Engineer: The target is the medium subunit of a dehydratase from Bacillota, with the sequence: MMVRESTAVKPSVIIYVKPHGGQEAKVREVQAGLEEEGIPSVLRSGDGDAVGLAHRGAVESQLEVGVGVDADTMSVHMRKLPSDKPLFVSADRENPIVWRHLGYNAARLVKGIPFKVLPEKETGSIDGSGDLECRIADVVRKLLLQKL

The starting minibinder is: QTLIEILEKRGFTNPEALQELEEIFREADFADSDDYETAARFAIDILSDYKERINESDALSPEEKDRYIRIATSYIASTIEAYARRERLRRRQ

In silico complex, binder last:
Amino acid sequence: MMVRESTAVKPSVIIYVKPHGGQEAKVREVQAGLEEEGIPSVLRSGDGDAVGLAHRGAVESQLEVGVGVDADTMSVHMRKLPSDKPLFVSADRENPIVWRHLGYNAARLVKGIPFKVLPEKETGSIDGSGDLECRIADVVRKLLLQKL
Amino acid sequence: QTLIEILEKRGFTNPEALQELEEIFREADFADSDDYETAARFAIDILSDYKERINESDALSPEEKDRYIRIATSYIASTIEAYARRERLRRRQ
């Protein structure tokens, strides 16, 4: 997906990478997952581990979601979580399907839609997470739209 | 102090919605109190922040308010799901 070139600054998920051998394939898959879900991303380099980098990306992103990548680990984080409590962590250094899924789910977090389930972790239905989100949506609407 | 008590002190007064939120947290069956505390504090902070964003400007369109509601929902639901399901798949029974 091309970055929009003709208008204002585009809010993007920030992918922070600690430079290492093999990073290109990991970044490619995460970017592909985000692109397939229609969410722009930018790549940055930094020091630290994947969890801290993901949080840094979330803090710096207008979308408040970040992805961190180091040699052994990938993580998805949100700005308002404590830096040591990421939303997702994956240590699968050899599975591009897992890397692509982190991209899908970072984008879906931004859009406020249900996550994609990773097939090899579960063989059951994926409809259960939709029920929780619907209940939370009703609660959030009632609490945020109540009069001050 | 409970999730409801904290939210009431923050100005949230819809008892039906507060009870439903507490029910959702109880049903999530967090593995330990640290995960519960993290998810609960996060939900409180998100609700407080997004309520302020909605009330900061009288000029917000219904579409802008809906966007804030969707994002807050995604954040809270995904955090509960991530921490409540850390030790097990969605439903394995």

All structures and binding effects here are inferred by computation, not measured.

In the first step, is the binder replacement I71L predicted to be tolerated without loss of affinity?

Analyst: No, predicted affinity falls sharply. Ile71, on the binder's fourth helix, has no steady target contact, yet with leucine no reliable complex emerges. The contacts don't explain why.

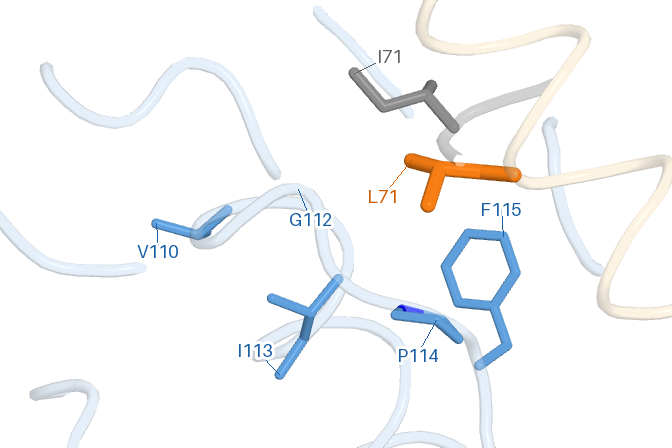
I71L near target Ile113, Pro114 and Phe115, with the old side chain gray, the new one orange and target residues blue. Each close-up shows one of several predicted models, with close polar atoms joined by dashes; some don't hold up in repeat predictions, and the text doesn't count them.

Engineer: Is the S78I variant predicted to be the better binder?

Analyst: No, it is predicted to be comparable. Ser78, also on the fourth helix, rests against target Phe115. Isoleucine keeps that contact and reaches target Leu87 and Leu109, but the extra hydrophobic contact brings no clear benefit. Serine stays.

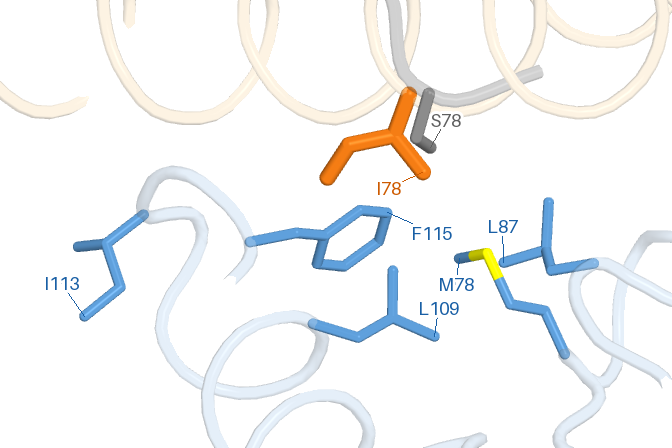
S78I with target Leu87, Leu109 and Phe115.

Engineer: Are F42Y and A72T together likely to hurt the interaction?

Analyst: Yes, probably severely. Phe42, on the binder's third helix, lies against target Met78 and Leu81, while Ala72 on the fourth grazes target Val140 and Leu144. The variant has no dependable binding arrangement. Both replacements bring a hydroxyl to nonpolar surroundings, which may be costly, but their effects can't be separated.

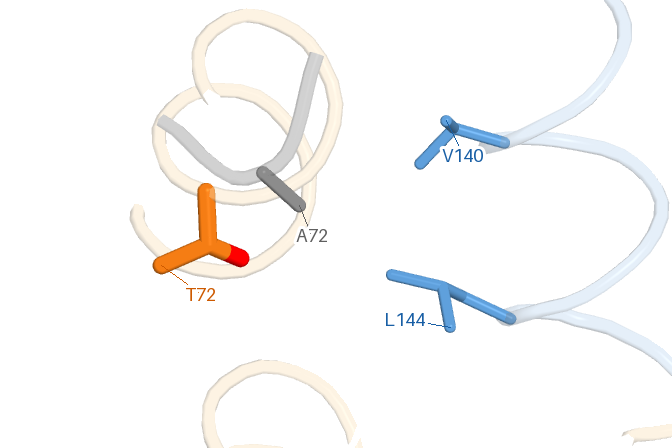
A72T near target Val140 and Leu144, with the variant overlaid on the earlier design's pose.

Engineer: Should K65E with T79Y be considered a gain-of-binding variant?

Analyst: Yes, the predicted gain is large, and it becomes the running best. Both sit on the binder's fourth helix. Thr79 only brushes target Leu87, whereas tyrosine lies against Leu81, Lys85 and Leu87 and hydrogen-bonds to the Lys85 backbone. Binder Ser78 also gains contact with target Phe88. Position 65 touches target Leu145 before and after its charge reverses. The ring plausibly fills unused space, though neither replacement is tested alone.

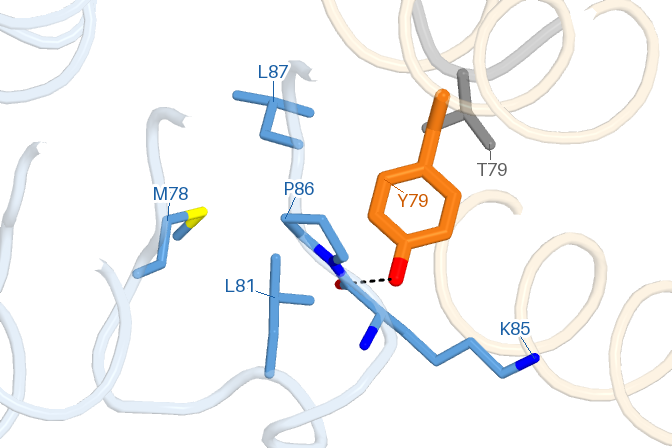
T79Y with target Leu81, Lys85 and Leu87.

Engineer: On that design, is predicted affinity preserved with K51R and I69V?

Analyst: Yes, and it even improves, making this the running best. On the binder's third helix, Lys51 skims target Leu144, Gln146 and Leu148, and arginine skims only Leu144. On the fourth, the smaller Val69 keeps isoleucine's contacts with target Val140, Arg141 and Leu145. Binder Gly11 loses a backbone hydrogen bond to target Gln146, so the contacts leave the gain unexplained.

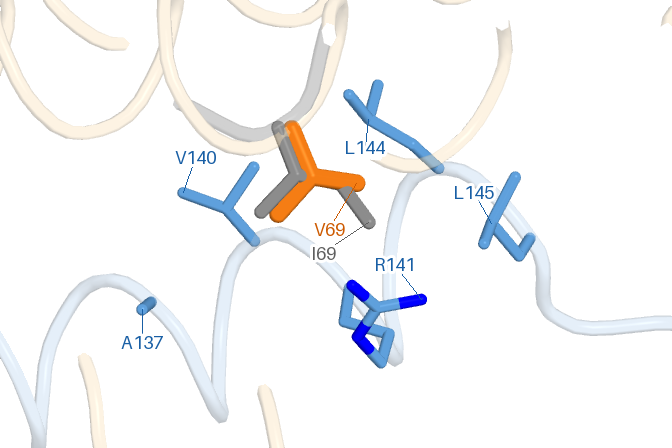
I69V with target Val140, Arg141 and Leu145.

Engineer: Does T13S give a better predicted binder than the running best?

Analyst: No, it is predicted to be worse. Thr13, in a binder loop, leans on target Leu148, while serine has no lasting contact. Threonine's methyl group may be what holds that leucine. Binder Ala17 gains contact with target Val139, apparently without compensating.

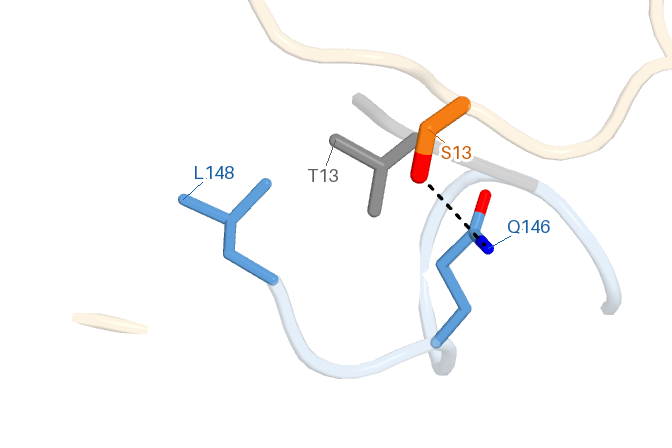
T13S with target Gln146 and Leu148.

Engineer: Would you expect E64L with A77L to harm the interaction?

Analyst: Yes, I expect considerable harm. On the binder's fourth helix, position 64 stays clear of the target either way. Ala77 lightly touches target Glu133 and Ile136, and leucine presses on both, plus Leu132. Meanwhile, binder Thr73 loses target Glu133, binder Glu81 loses target Leu132, and Tyr79 loses its hydrogen bond. Crowding is possible, but this pair can't establish the cause.

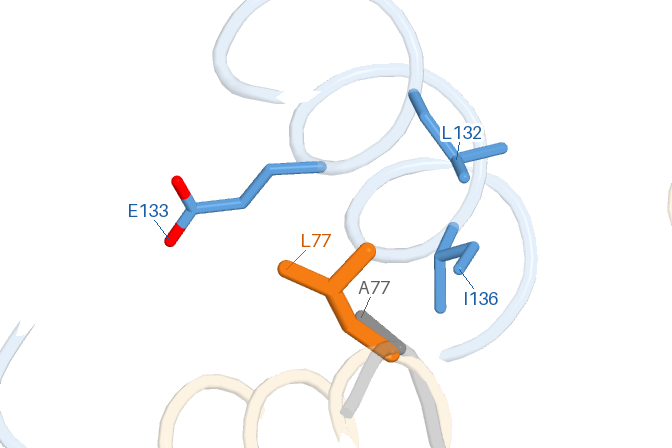
A77L with target Leu132, Glu133 and Ile136.

Engineer: Does A77L alone count as a gain-of-binding variant?

Analyst: No, it loses much predicted binding even without E64L. Leucine makes the same three contacts, binder Thr73 and Glu81 lose the same partners, and binder Phe42 leaves target Met78. I infer that the helices sit too close here for leucine, which wedges its neighbors away.

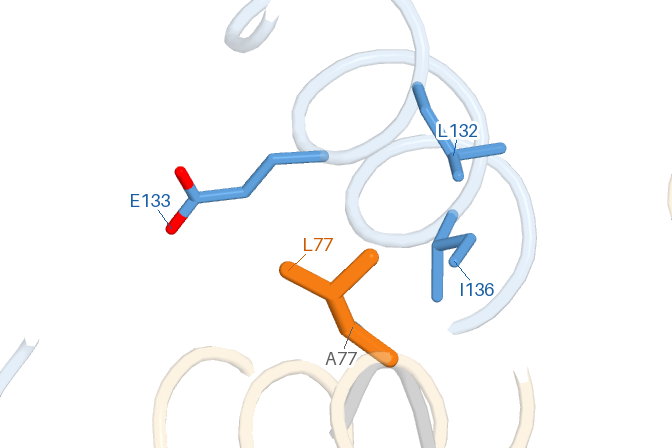
A77L alone, beside target Leu132, Glu133 and Ile136.

Engineer: Is S74A tolerated, as far as predicted affinity goes?

Analyst: No, the predicted loss is large. Ser74, on the binder's fourth helix, touches target Pro114 and hydrogen-bonds to the backbone of Phe115. Alanine touches Phe115 but lacks the hydroxyl for that bond. Binder Tyr75 also loses its hydrogen bonds to the backbones of target Arg108 and Ile113. The serine seems to anchor a small polar network along this target loop.

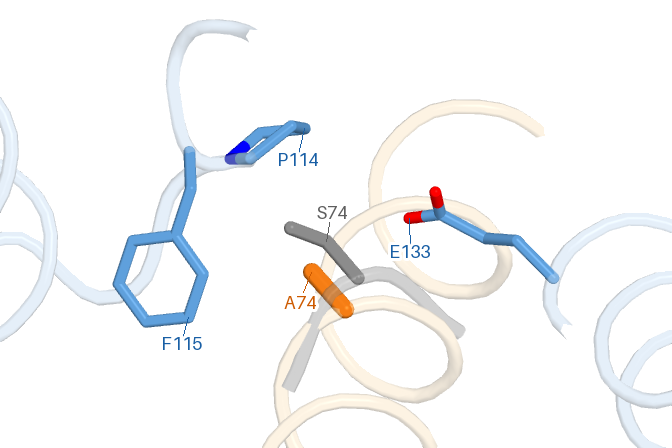
S74A with target Pro114, Phe115 and Glu133.

Engineer: Is the variant with F42E and R88I predicted to bind better?

Analyst: No, far worse. Glutamate gives up Phe42's contacts with target Met78 and Leu81 and merely grazes target Lys80. Binder position 88 has no steady contact as either residue. The binder shifts, its Asp35 loses a salt bridge to target Lys85, and its Thr38 leaves target Pro82 and Lys85. A charge on a hydrophobic patch is the likely problem, though R88I may contribute.

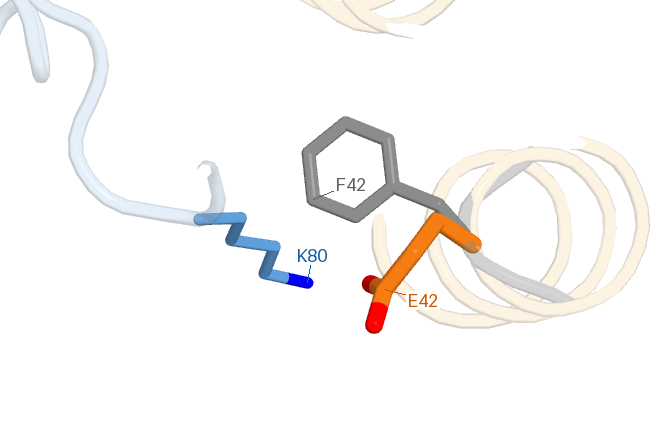
F42E near target Lys80, with the old binder overlaid on the new pose.

Engineer: Are E27D and L47F likely to weaken the interaction?

Analyst: No, it probably stays about the same. On the binder's second helix, the shorter Asp27 keeps glutamate's salt bridge to target Arg135. On the third, Phe47 covers target Val140, Leu143 and Leu144 as leucine does. Each retains the original chemical character, which may explain the tolerance. Neither is carried forward.

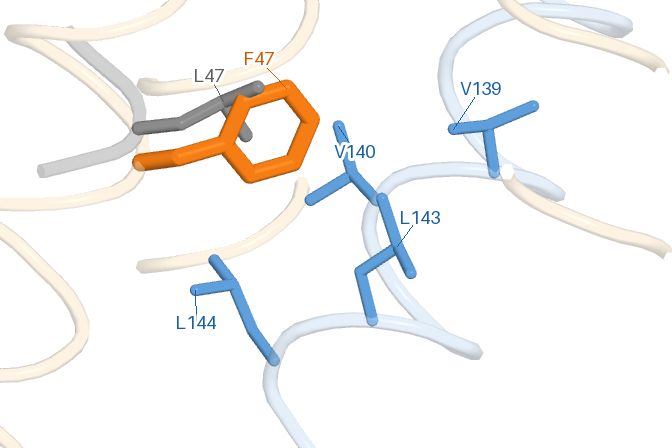
L47F with target Val140, Leu143 and Leu144.

Engineer: Should L47M with T73D be classed as gaining binding?

Analyst: No, predicted binding drops steeply. Binder Leu47 covers that hydrophobic patch, and Thr73, on the fourth helix, meets target Glu133, Ile136 and Ala137. The variant yields no credible complex. Aspartate could be repelled by Glu133 and costly to bury against Ile136, but methionine's share is unknown.

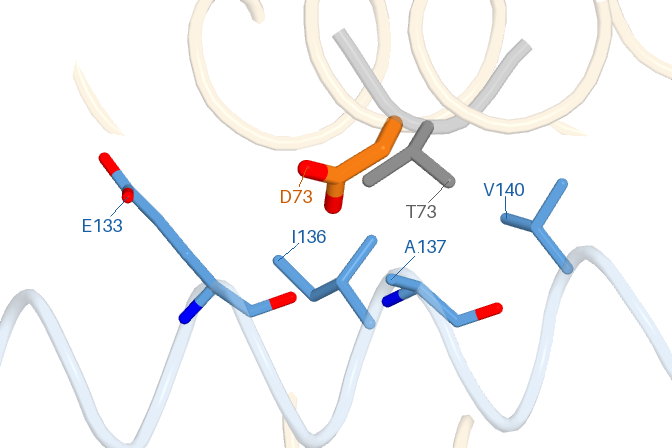
T73D with target Glu133, Ile136 and Ala137.

Engineer: Does predicted affinity hold up with E65N and D66T?

Analyst: No, it falls substantially. Binder Asn65 still touches target Leu145, but Thr66 loses aspartate's salt bridge to target Arg141 and finds no other partner. New contacts from binder Ala17, Ala77 and Ile80 don't make up for the pair. Removing two negative charges near that arginine is a plausible cause, though neither replacement is isolated.

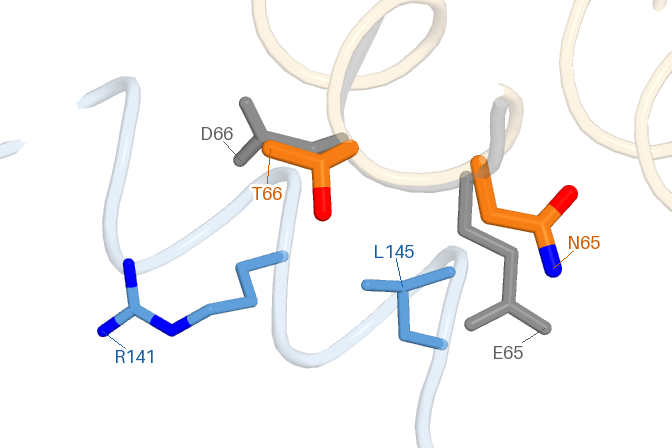
E65N and D66T with target Arg141 and Leu145.

Engineer: Do L47K and R88W make a better predicted binder?

Analyst: No, a much worse one, with no trustworthy bound arrangement. Lysine brings a charge to where binder Leu47 meets target Val140, Leu143 and Leu144, whereas Arg88 has no steady contact to lose. I suspect the cost of burying lysine, without being able to exclude the tryptophan.

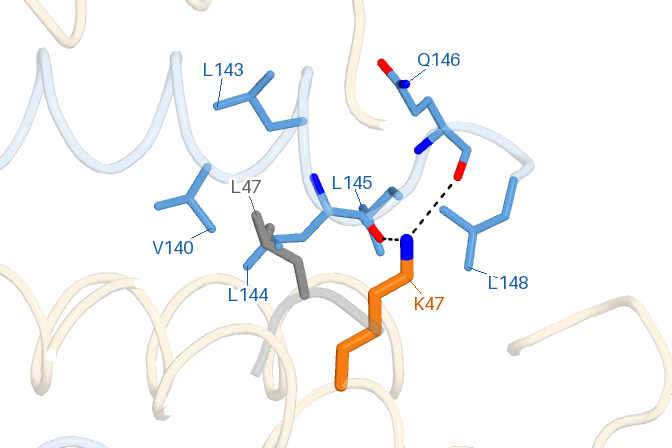
L47K with target Val140, Leu143 and Leu144.

Engineer: Is E65I expected to hurt the interaction?

Analyst: No, it probably changes little. Isoleucine touches target Leu145 just as glutamate does, and contacts elsewhere are both gained and lost. A negative charge at binder position 65 thus seems dispensable, which points toward Asp66 as the more important acid. The running best keeps Glu65.

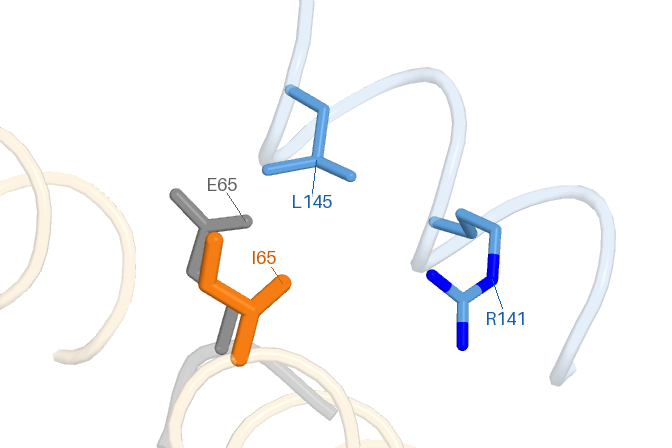
E65I with target Arg141 and Leu145.

Engineer: Should A82N be regarded as a gain-of-binding replacement?

Analyst: Yes, it gains predicted binding and becomes the running best. Ala82, on the binder's fourth helix, hardly reaches target Leu87, while asparagine lies against both Leu87 and Phe88 on a target strand. Its extra reach may improve the fit. Binder Ala17, Ala77 and Ile80 gain contacts too, though Phe42 and Thr73 each lose one and Tyr79 loses its hydrogen bond.

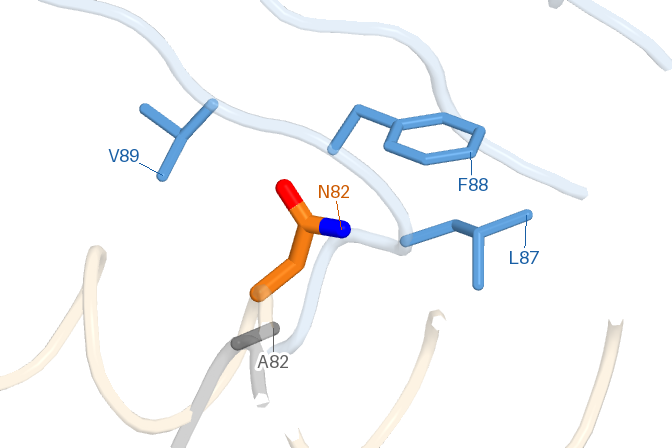
A82N with target Leu87, Phe88 and Val89.

Engineer: Which design is best overall?

Analyst: The one carrying K51R, K65E, I69V, T79Y and A82N. Its modelled interface is confident, and it is predicted to bind far better than the start. Its sequence is: QTLIEILEKRGFTNPEALQELEEIFREADFADSDDYETAARFAIDILSDYRERINESDALSPEEEDRYVRIATSYIASYIENYARRERLRRRQ

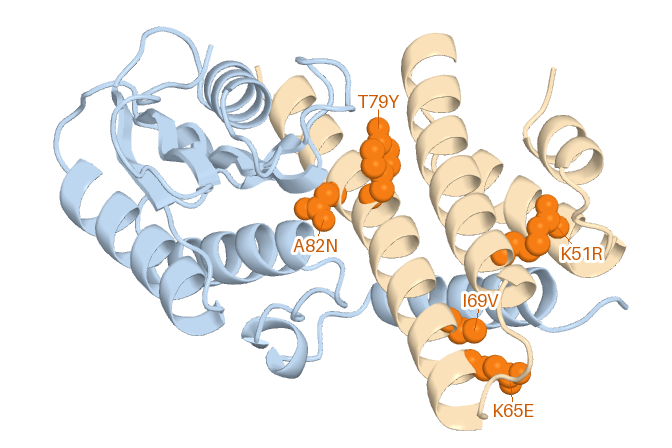
The final complex, with the target pale blue, the binder pale orange and side chains that differ from the start as orange spheres.

Engineer: What does this target want from a binder?

Analyst: The predictions favor hydrophobic cover along the target helix from Leu132 to Leu145. Binder Phe12, Leu18, Leu21, Ile24, Tyr50, Val69 and Ile76 supply it, along with leucine or phenylalanine at 47. Acidic side chains flank that cover, with binder Glu20 and Glu27 pairing with target Arg135, and Asp66 with target Arg141.

On the target's neighboring loops and strands, they favor binder Ser74 and Tyr75 for backbone hydrogen bonds, Phe42 against target Met78, and Asp35 opposite target Lys85. The best design also reaches target Leu87 with Tyr79 and Asn82.

They favor keeping binder position 77 small and retaining Thr13 and Ile71. Avoid removing the hydroxyl at 74 and, on less direct evidence from paired replacements, putting charges at 42, 47 or 73 or dropping the acid at 66. Extra contact alone is no assurance of better predicted binding, especially when it costs neighboring residues theirs.